Student: The target is the PTS system glucose-specific EIIA component from Psittacicella. Numbering simply runs along each chain as shown.
Target sequence: MGLLKAIFDFFNKPNETTVTVYAPLSGEVLAIEDVSDIVFSDLILGDGIAIKPDLEQKYVVSPVDGTVVQLYQTQHAVMLSTPPGLNIFIHVGFNTFTLRGQCFNSLVALDQKVKLTEALLEVDFNLIAAKNLETVTPIVVSNLNDKFEIVEKLSAGARVEAGITPIYKIKFKR
Starting design, VH and VL: VH: DVQLQESGPSLVKPSQTLSLTCSVTGDSITGKSWSWIRKFPGNRLEYMGYVDKKGSTNYNPSLKSRISITRDTSKNQYYLDLNSVTTEDTATYYCANLGHNYWGQGTLVTVSA VL: DIVLTQSPATLSVTPGNSVSLSCRASQSYIGFVHWYQQKSHESPRLLIKATSQLMSGIPSRFSGSGSGTDFTLSINSVETEDFGMYFCQQFEDYLLTFGGGTKLEIK

Predicted complex (target, then binder):
């Protein structure tokens, strides 16, 4: 029902400046300020939430309809642009660039258009955890400006399902 | 308004410990992460490390054997201790919260015999 | 380790002219840089967040671009208040490394 509603809402969305961001992973929400990496916990790269993923899943899915605007060579992170030009940044784990691409496989290409729920990255979460790296995955808006604000963030401890559960919205201020 | 202010000695002898205090007003330090950055003569910036909202620390590996960042939440202050200083530690020291773009005014510390 | 190389080290410019400052990363996987300005006797000032996001209150003559290993800060029509040091900073690892800086000075 959630997925069907999301598809229906996309096609019938009025011309407004509210963007709904969905969970790209199943797991438990953490407040972004509570993660162990200062780049995210201090909001250096933007505001949002993080997810501690259930380790048995294999995919990071698109949280929005958009376009891939950045892929990391080490395949642990991806950035999407979604109308009206907001950038959603997904970074799997912390210090995971040190894996040099091990545990990761990009399923999309730069400039590719993607739809909500489309698989973006294939990830071996169990192997990341076995290498003593955190799997906690921030999902942040990296280019938020004074005209927009994040609203309706899920609280820490909430459970989410990939591609189904809204995790926050981005709304035009006023 | 949030304000950060560095304080401590302006002169330290080689082999001693450089100790600085950052006093924070207008916000509680327990809710954020707090950094130390220094600027050398010749204008190079170096990120030194931080203490997070849980009191855990992370340090630049080049300083890891010499640096300690601590906090006192009851005074709303956090601290830098840099052990075994040499003249190469002469710099202007800044306390900061990078995510909210809060910076102290900086304090020049000279290491000289 | 990620090294950020800024060039030129010093850039002399007549006010009214436009300039570009380069920040080059030693590794191609970094996604973002911040750009800071530091005038004499002042603290660093964040100009541009995440490569291209202009901070509130910063004049529109400043802009940032780049990806991969190559990032650029552009200043259209330099004003006298713009002279000072400019630094880039990376965020992919906990070292939060700054570049070596570019000094922008009057010609």
């Amino acid at each position: 029902m959630g997925l069907l509603k999301a598809i229906f809402d996309f096609f019938n969305k009025p011309n407004e400046t509210t963007v709904t961001v969905y969970a790209p992973l199943s797991g438990e929400v953490l407040a972004i300020e509570d993660v162990s990496d200062i780049v995210f916990s201090d909001l250096i790269l933007g505001d949002g939430i993080a997810i501690k993923p259930d380790l048995e899943q294999k995919y990071v899915v698109s949280p929005v309809d958009g376009t891939v605007v950045q892929l990391y060579q080490t395949q642990h992170a991806v950035m999407l642009s979604t109308p009206p030009g907001l950038n959603i940044f997904i970074h799997v784990g912390f210090n995971t660039f040190t894996l040099r691409g091990q545990c990761f496989n990009s399923l999309v290409a730069l400039d590719q258009k993607v739809k909500l729920t489309e698989a973006l990255l294939e990830v071996d979460f169990n192997l990341i955890a076995a290498k003593n790296l955190e799997t906690v995955t921030p999902i942040v808006v990296s280019n938020l400006n004074d005209k927009f604000e994040i609203v309706e963030k899920l609280s820490a401890g909430a459970r989410v399902e990939a591609g189904i559960t809204p995790i926050y919205k981005i709304k035009f201020k006023r | 308004d949030v304000q950060l202010q560095e304080s401590g000695p302006s002169l330290v002898k080689p082999s001693q410990t450089l100790s600085l205090t950052c006093s924070v007003t207008g916000d509680s330090i327990t809710g954020k992460s707090w950094s130390w950055i220094r600027k050398f003569p010749g204008n190079r910036l170096e990120y030194m490390g931080y203490v997070d909202k849980k009191g855990s620390t992370n340090y630049n590996p080049s300083l890891k054997s010499r640096i300690s960042i601590t906090r006192d939440t009851s005074k709303n202050q956090y601290y830098l201790d840099l052990n075994s200083v040499t003249t190469e530690d002469t710099a202007t020291y800044y306390c900061a919260n990078l995510g909210h773009n809060y910076w102290g005014q900086g304090t020049l510390v000279t290491v000289s015999a | 380790d990620i090294v950020l190389t800024q060039s030129p080290a010093t850039l002399s410019v007549t006010p009214g002219n436009s300039v570009s400052l380069s920040c080059r990363a030693s590794q191609s996987y970094i996604g973002f840089v911040h750009w800071y300005q530091q005038k004499s006797h002042e603290s660093p000032r964040l100009l541009i967040k995440a490569t291209s996001q202009l901070m509130s209150g910063i004049p529109s003559r400043f802009s940032g671009s780049g990806s991969g290993t190559d990032f650029t800060l552009s200043i259209n029509s330099v004003e006298t208040e713009d002279f000072g040091m400019y630094f880039c900073q990376q965020f992919e690892d906990y070292l939060l490394t700054f570049g070596g800086g570019t000094k922008l000075e009057i010609k």
What we say about structure and binding comes from a structure prediction model's scoring of the interface; none of it has been measured.

Student: The first design makes one swap, VL D93G. Asp93 rests against the target's Phe97. Where is the variant predicted to stand relative to the incumbent?

Tutor: Level with it, by prediction, so the incumbent stays as it was. Gly93 only grazes the target's Asn95 and Phe97. Asp93 was probably contributing little, since a small acidic side chain has no strong attraction to an aromatic ring.

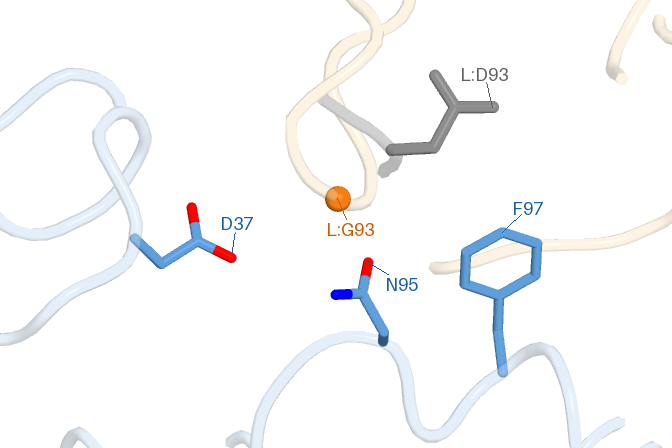
VL D93G near the target's Asp37, Asn95 and Phe97, with the old side chain gray, the new one orange and the target's residues blue. Here and below, any dashes link polar atoms that lie close in one sampled model; a bond that most other predictions lack is treated as absent in the text.

Student: Next come VH Y50V + VL Y29H. VH Tyr50 lies against the target's Ile38, and VL Tyr29 against its Phe97. Would this pair compromise the hold on the target?

Tutor: Yes, the predicted hold is weaker, and neither swap is kept. Val50 and His29 still reach the same target residues, but hydrogen bonds from VH Asn97 to Asp42 and from VL Ser28 to Gln73 disappear. Both replacements are smaller than tyrosine, which may loosen the fit, though the pair can't be separated.

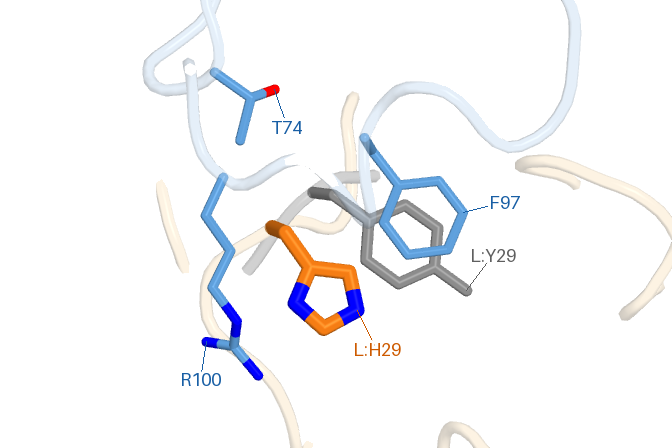
VL Y29H near the target's Thr74, Phe97 and Arg100, with the old binder laid onto the new pose.

Student: Now VH Y50F alone, at that same Tyr50 beside the target's Ile38. With this swap, would the binder hold on more firmly?

Tutor: No, less firmly, according to the prediction, so Tyr50 stays. Phe50 still covers Ile38, yet VL Glu92 loses its hydrogen bonds to the target's His76 and His91. The swap removes only a hydroxyl, so that polar group seems to matter, although the contacts don't show how.

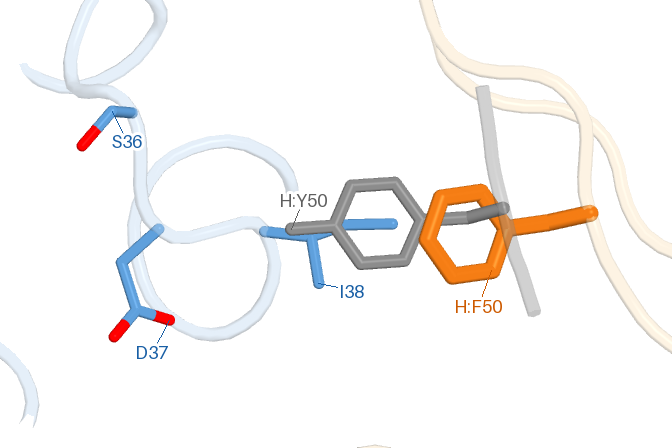
VH Y50F near the target's Ser36, Asp37 and Ile38.

Student: The next design is VH S33L + VL D93E. VH Ser33 touches the target's Ile38, and VL Asp93 its Phe97. Is the pair favourable or unfavourable for binding?

Tutor: Unfavourable, as modelled, and the incumbent is unchanged. Both new side chains keep their old neighbours, and VL Ile30 gains contact with the target's Leu45 and Phe89. But VL Ser28 loses its hydrogen bond to Gln73, and VL Glu92 those to His76 and His91. The lost polar contacts may outweigh the added nonpolar ones; which swap is responsible remains open.

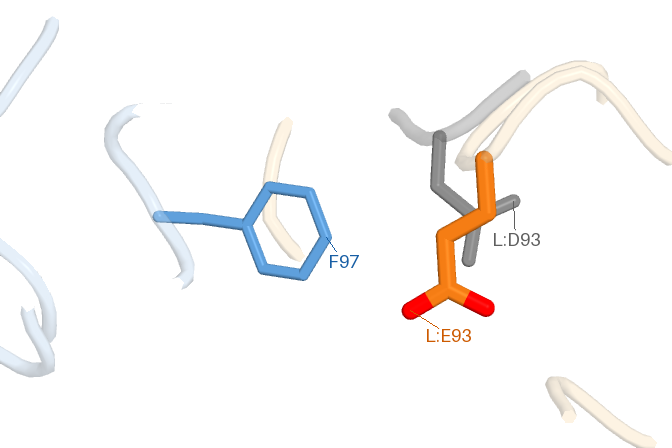
VL D93E near the target's Phe97.

Student: VL Q53V is next. Gln53 sits against the target's Asn143. Does the binder attach better than before?

Tutor: Yes, it is predicted to attach better, and Q53V joins the incumbent. Val53 touches the same Asn143, with no other change in the main contacts. A compact, nonpolar side chain may suit this spot better than a longer polar one that makes no hydrogen bond here.

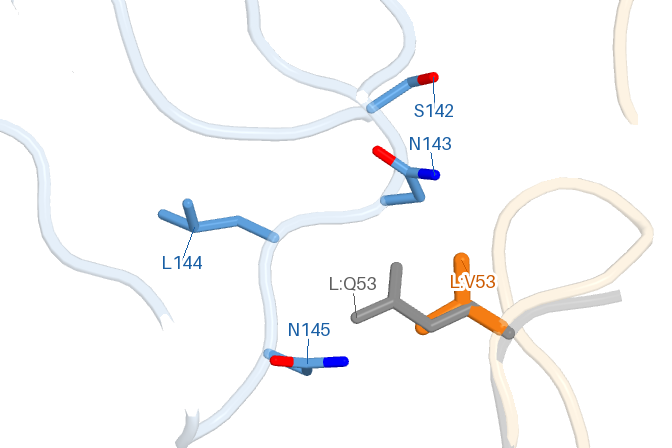
VL Q53V near the target's Ser142, Asn143, Leu144 and Asn145.

Student: On top of Val53, the next design adds VL G31S + Y94F. Gly31 makes a backbone hydrogen bond to the target's Gln70, and Tyr94 lies against its Asn95. Where does this one stand?

Tutor: Behind the incumbent, by prediction, so both swaps are dropped. Ser31's backbone now bonds to the target's Tyr72 instead of Gln70, and Phe94 loses its lasting contact. Any side chain at 31 takes more room than glycine, which could explain the shift, but the two effects are entangled.

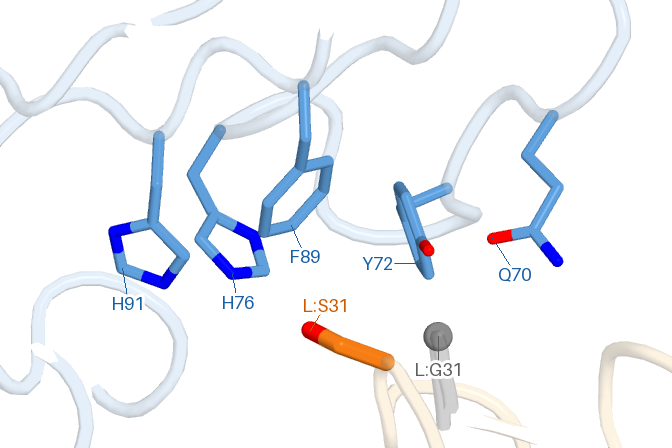
VL G31S near the target's Gln70, Tyr72, His76, Phe89 and His91.

Student: Then VL E92G. Glu92 hydrogen-bonds to the target's His76 and His91 and rests against Phe97. Would losing it compromise the hold?

Tutor: Yes, the model expects a weaker hold, and Glu92 is retained. Gly92 has no stable contact with the target. VL Ile30 picks up Leu45 and Phe89, but the bonds from VL Ser28 to Gln73 and from Gly31's backbone to Gln70 also go. Glycine has no side chain with which to replace the acidic group's bonds to the histidines, a likely cause since this swap was made alone.

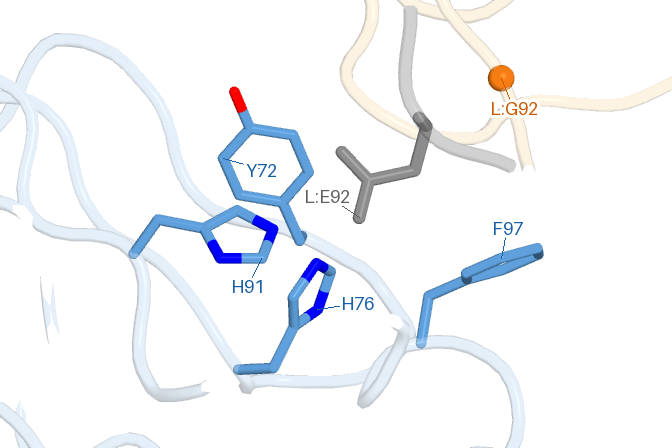
VL E92G near the target's Tyr72, His76, His91 and Phe97.

Student: The next pair is VH G99I + VL F32W. VH Gly99 is only marginally near the target's Asp42 and Ile44, while VL Phe32 lies against Leu45, Met79 and Phe89. Would the binder hold more firmly with these?

Tutor: No, far less firmly, the prediction says, and the incumbent stands. Neither new residue is placed reliably enough to describe its contacts. Both swaps add bulk, so crowding is a reasonable guess, but not one that can be pinned on either.

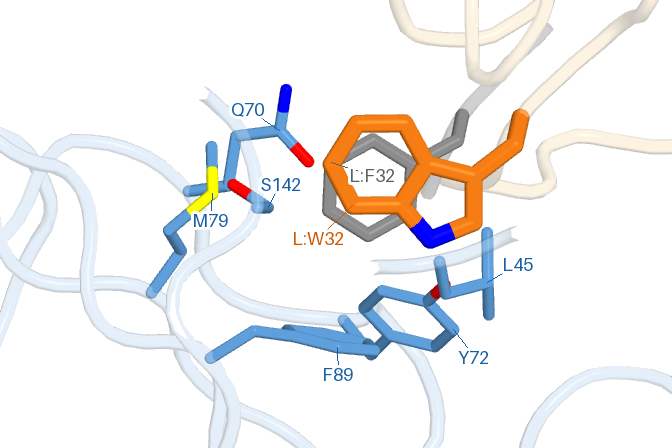
VL F32W near the target's Leu45, Gln70, Tyr72, Met79, Phe89 and Ser142.

Student: Here is VL F32L alone, replacing the same Phe32 against Leu45, Met79 and Phe89. Favourable or unfavourable?

Tutor: Neither; it is predicted to be neutral, and Phe32 remains. Leu32 keeps Leu45 and Met79 but not Phe89. VL Ile30 gains Leu45 and a backbone hydrogen bond to Tyr72, while Ser28 loses Gln73 and Glu92 loses His76 and Phe97. Leucine is still nonpolar, which may be enough for this greasy patch.

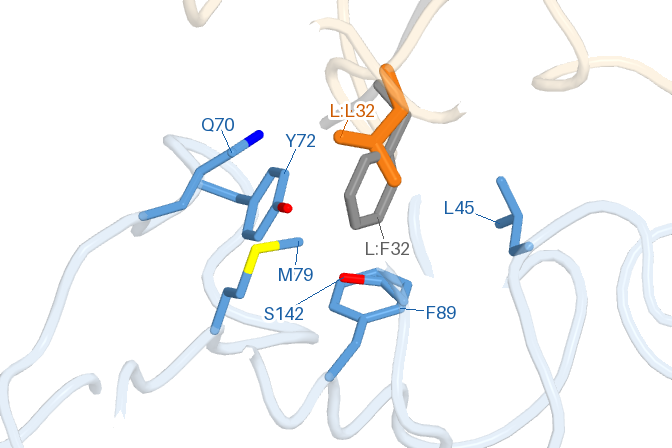
VL F32L near the target's Leu45, Gln70, Tyr72, Met79, Phe89 and Ser142.

Student: VH S35L follows. Ser35 comes only just within reach of the target's Ile38. Does the binder attach better than before?

Tutor: No, about as before, in the model's view, so Ser35 stays. Leu35 makes no lasting contact with the target. With so little touching at the start, there was probably little here to gain or lose.

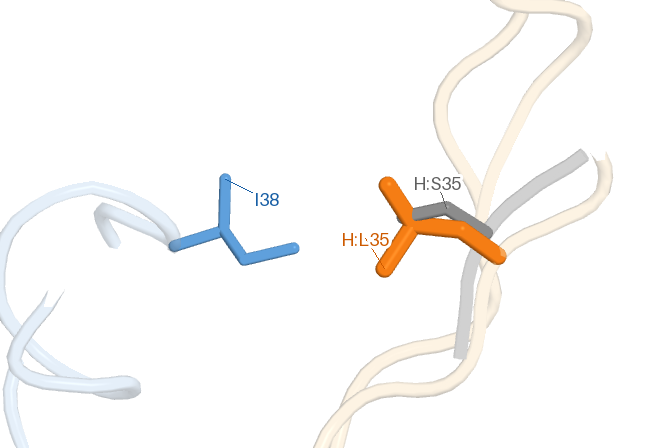
VH S35L near the target's Ile38.

Student: Next, VH K54R + VL K49Y. VH Lys54 is at the fringe of the target's Asp34, and VL Lys49 at the fringe of its Leu144. Where does the variant stand?

Tutor: Behind the incumbent, by prediction; neither swap is carried forward. Yet Arg54 hydrogen-bonds to the backbone of Asp34, Tyr49 to the backbone of Leu144, and VL Phe91 gains Leu45. The contacts don't explain the result, a reminder that added hydrogen bonds need not mean a better predicted binder.

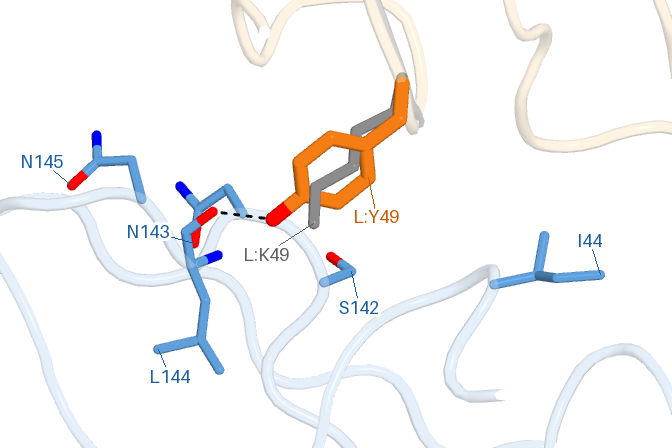
VL K49Y near the target's Ile44, Ser142, Asn143, Leu144 and Asn145.

Student: Now VH L98A + VL D93R. VH Leu98 has slight contact with the target's Ile44, and VL Asp93 rests against Phe97. Is the hold likely to be compromised?

Tutor: Unlikely; the predicted hold tightens, and both swaps join Val53 in the incumbent. Ala98 sits against the target's Asp42, VH Ser33 now hydrogen-bonds to Asp42, and Arg93 stays on Phe97. VL Ile30 gains Tyr72 and Phe89, although three earlier hydrogen bonds vanish. Arginine's long, positively charged side chain can sit well against an aromatic ring, which may help, but neither swap can claim the credit.

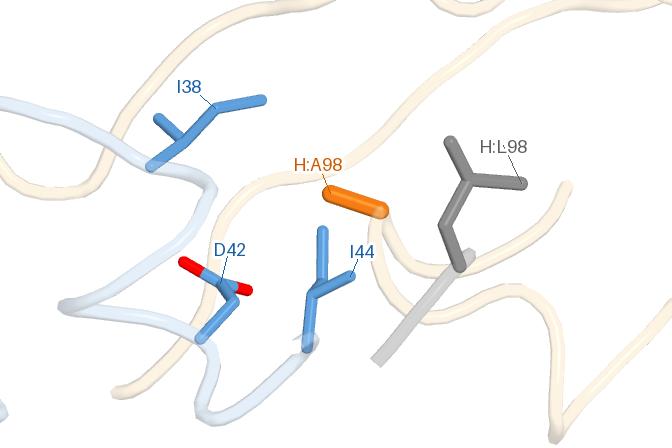
VH L98A near the target's Ile38, Asp42 and Ile44.

Student: From there, VL Y29W + V53L. Tyr29 lies against the target's Phe97, and Val53 against its Asn143. Would the binder hold more firmly?

Tutor: No, less firmly, as computed, so Tyr29 and Val53 stay. Trp29 has only light contact with Tyr72 and Phe97, while Leu53 still meets Asn143. VH Ala98 loses Asp42 and VL Phe32 loses Ser142. Both new side chains are larger, so poorer fit is plausible, with the blame unassigned.

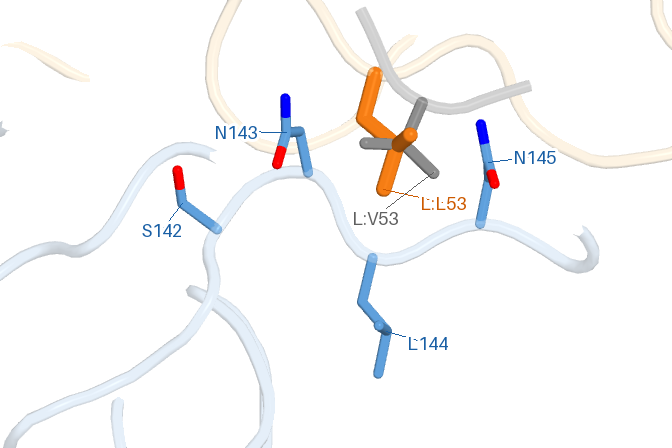
VL V53L near the target's Ser142, Asn143, Leu144 and Asn145.

Student: The next design is VH S33A + VL V53Y. VH Ser33 bonds to the target's Asp42 through both backbone and side chain; VL Val53 touches Asn143. Favourable or unfavourable?

Tutor: Strongly unfavourable, by prediction, and the incumbent holds. Ala33 keeps the backbone bond and touches Ile38, but has no hydroxyl to bond Asp42. Tyr53 spreads over Asn143 and Asn145, and VH Ala98 loses Asp42. The lost hydroxyl and the bulkier residue 53 are both suspects.

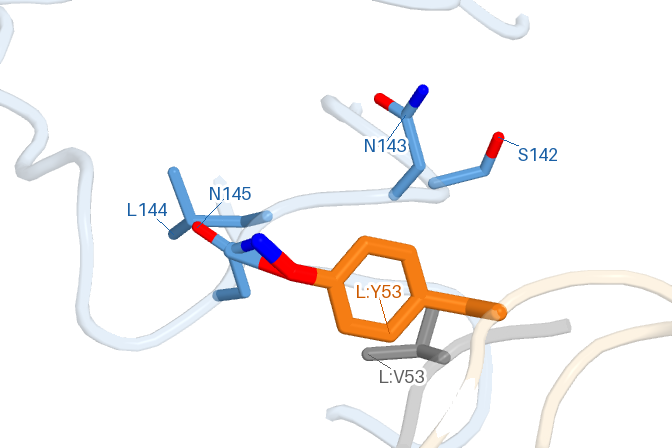
VL V53Y near the target's Ser142, Asn143, Leu144 and Asn145.

Student: Then VL Y29E + L96F. Tyr29 rests against the target's Phe97, and Leu96 only skims Ile38. Does the binder attach better than before?

Tutor: Yes, better, the model predicts, and both swaps are carried forward. Glu29 moves to Tyr72 and Gln73, with its side chain hydrogen-bonding to Gln73's backbone. Phe96 covers Ile38, Val39 and Ile44. Its larger nonpolar surface probably suits those residues, but the gain belongs to the pair.

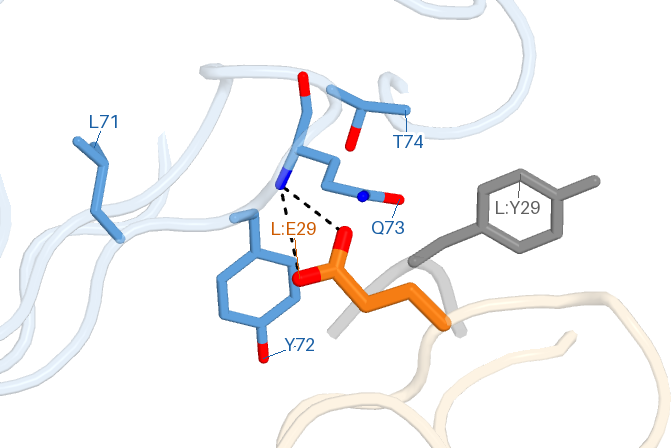
VL Y29E near the target's Leu71, Tyr72, Gln73 and Thr74, with the old binder laid onto the new pose.

Student: Which design is best overall?

Tutor: This last one, predicted to be far better than the start. It carries VH L98A and VL Y29E + Q53V + D93R + L96F.
Final design, VH and VL: VH: DVQLQESGPSLVKPSQTLSLTCSVTGDSITGKSWSWIRKFPGNRLEYMGYVDKKGSTNYNPSLKSRISITRDTSKNQYYLDLNSVTTEDTATYYCANAGHNYWGQGTLVTVSA VL: DIVLTQSPATLSVTPGNSVSLSCRASQSEIGFVHWYQQKSHESPRLLIKATSVLMSGIPSRFSGSGSGTDFTLSINSVETEDFGMYFCQQFERYLFTFGGGTKLEIK

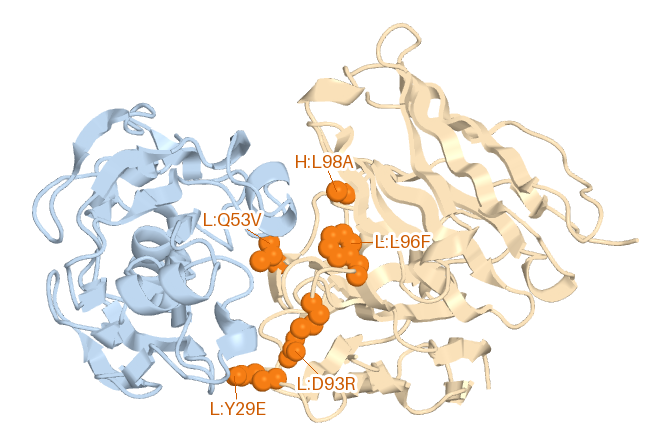
The whole final complex, with the target pale blue, the binder pale orange and the side chains that differ from the start as orange spheres.

Student: So what does this target want from a binder?

Tutor: The predictions favor a nonpolar VL centre: Phe91 and Phe96 over the target's Val39 and Ile44, and Phe32 over Leu45, Met79 and Phe89. Leucine also serves at 32, while tryptophan there is suspect. Around that centre, polar groups matter. VL Glu92 is worth keeping, as glycine alone weakens the prediction; its partners shift from the histidines to Tyr72 in the final design. VH Tyr50 should keep its hydroxyl.

At VH 33, serine, small and able to bond Asp42, looks safest, though leucine and alanine were each tried only alongside another swap. VH Lys53, never varied, pairs its positive charge with the target's acidic residues, finally Asp42.

VL 53 favors compact valine over glutamine; leucine and tyrosine look worse, again only in pairs. Glutamate at VL 29, arginine at VL 93 and alanine at VH 98 are promising but unproven individually. Avoid bulk where the fit seems close, be wary of replacing VL Gly31, and don't count new hydrogen bonds as gains in themselves.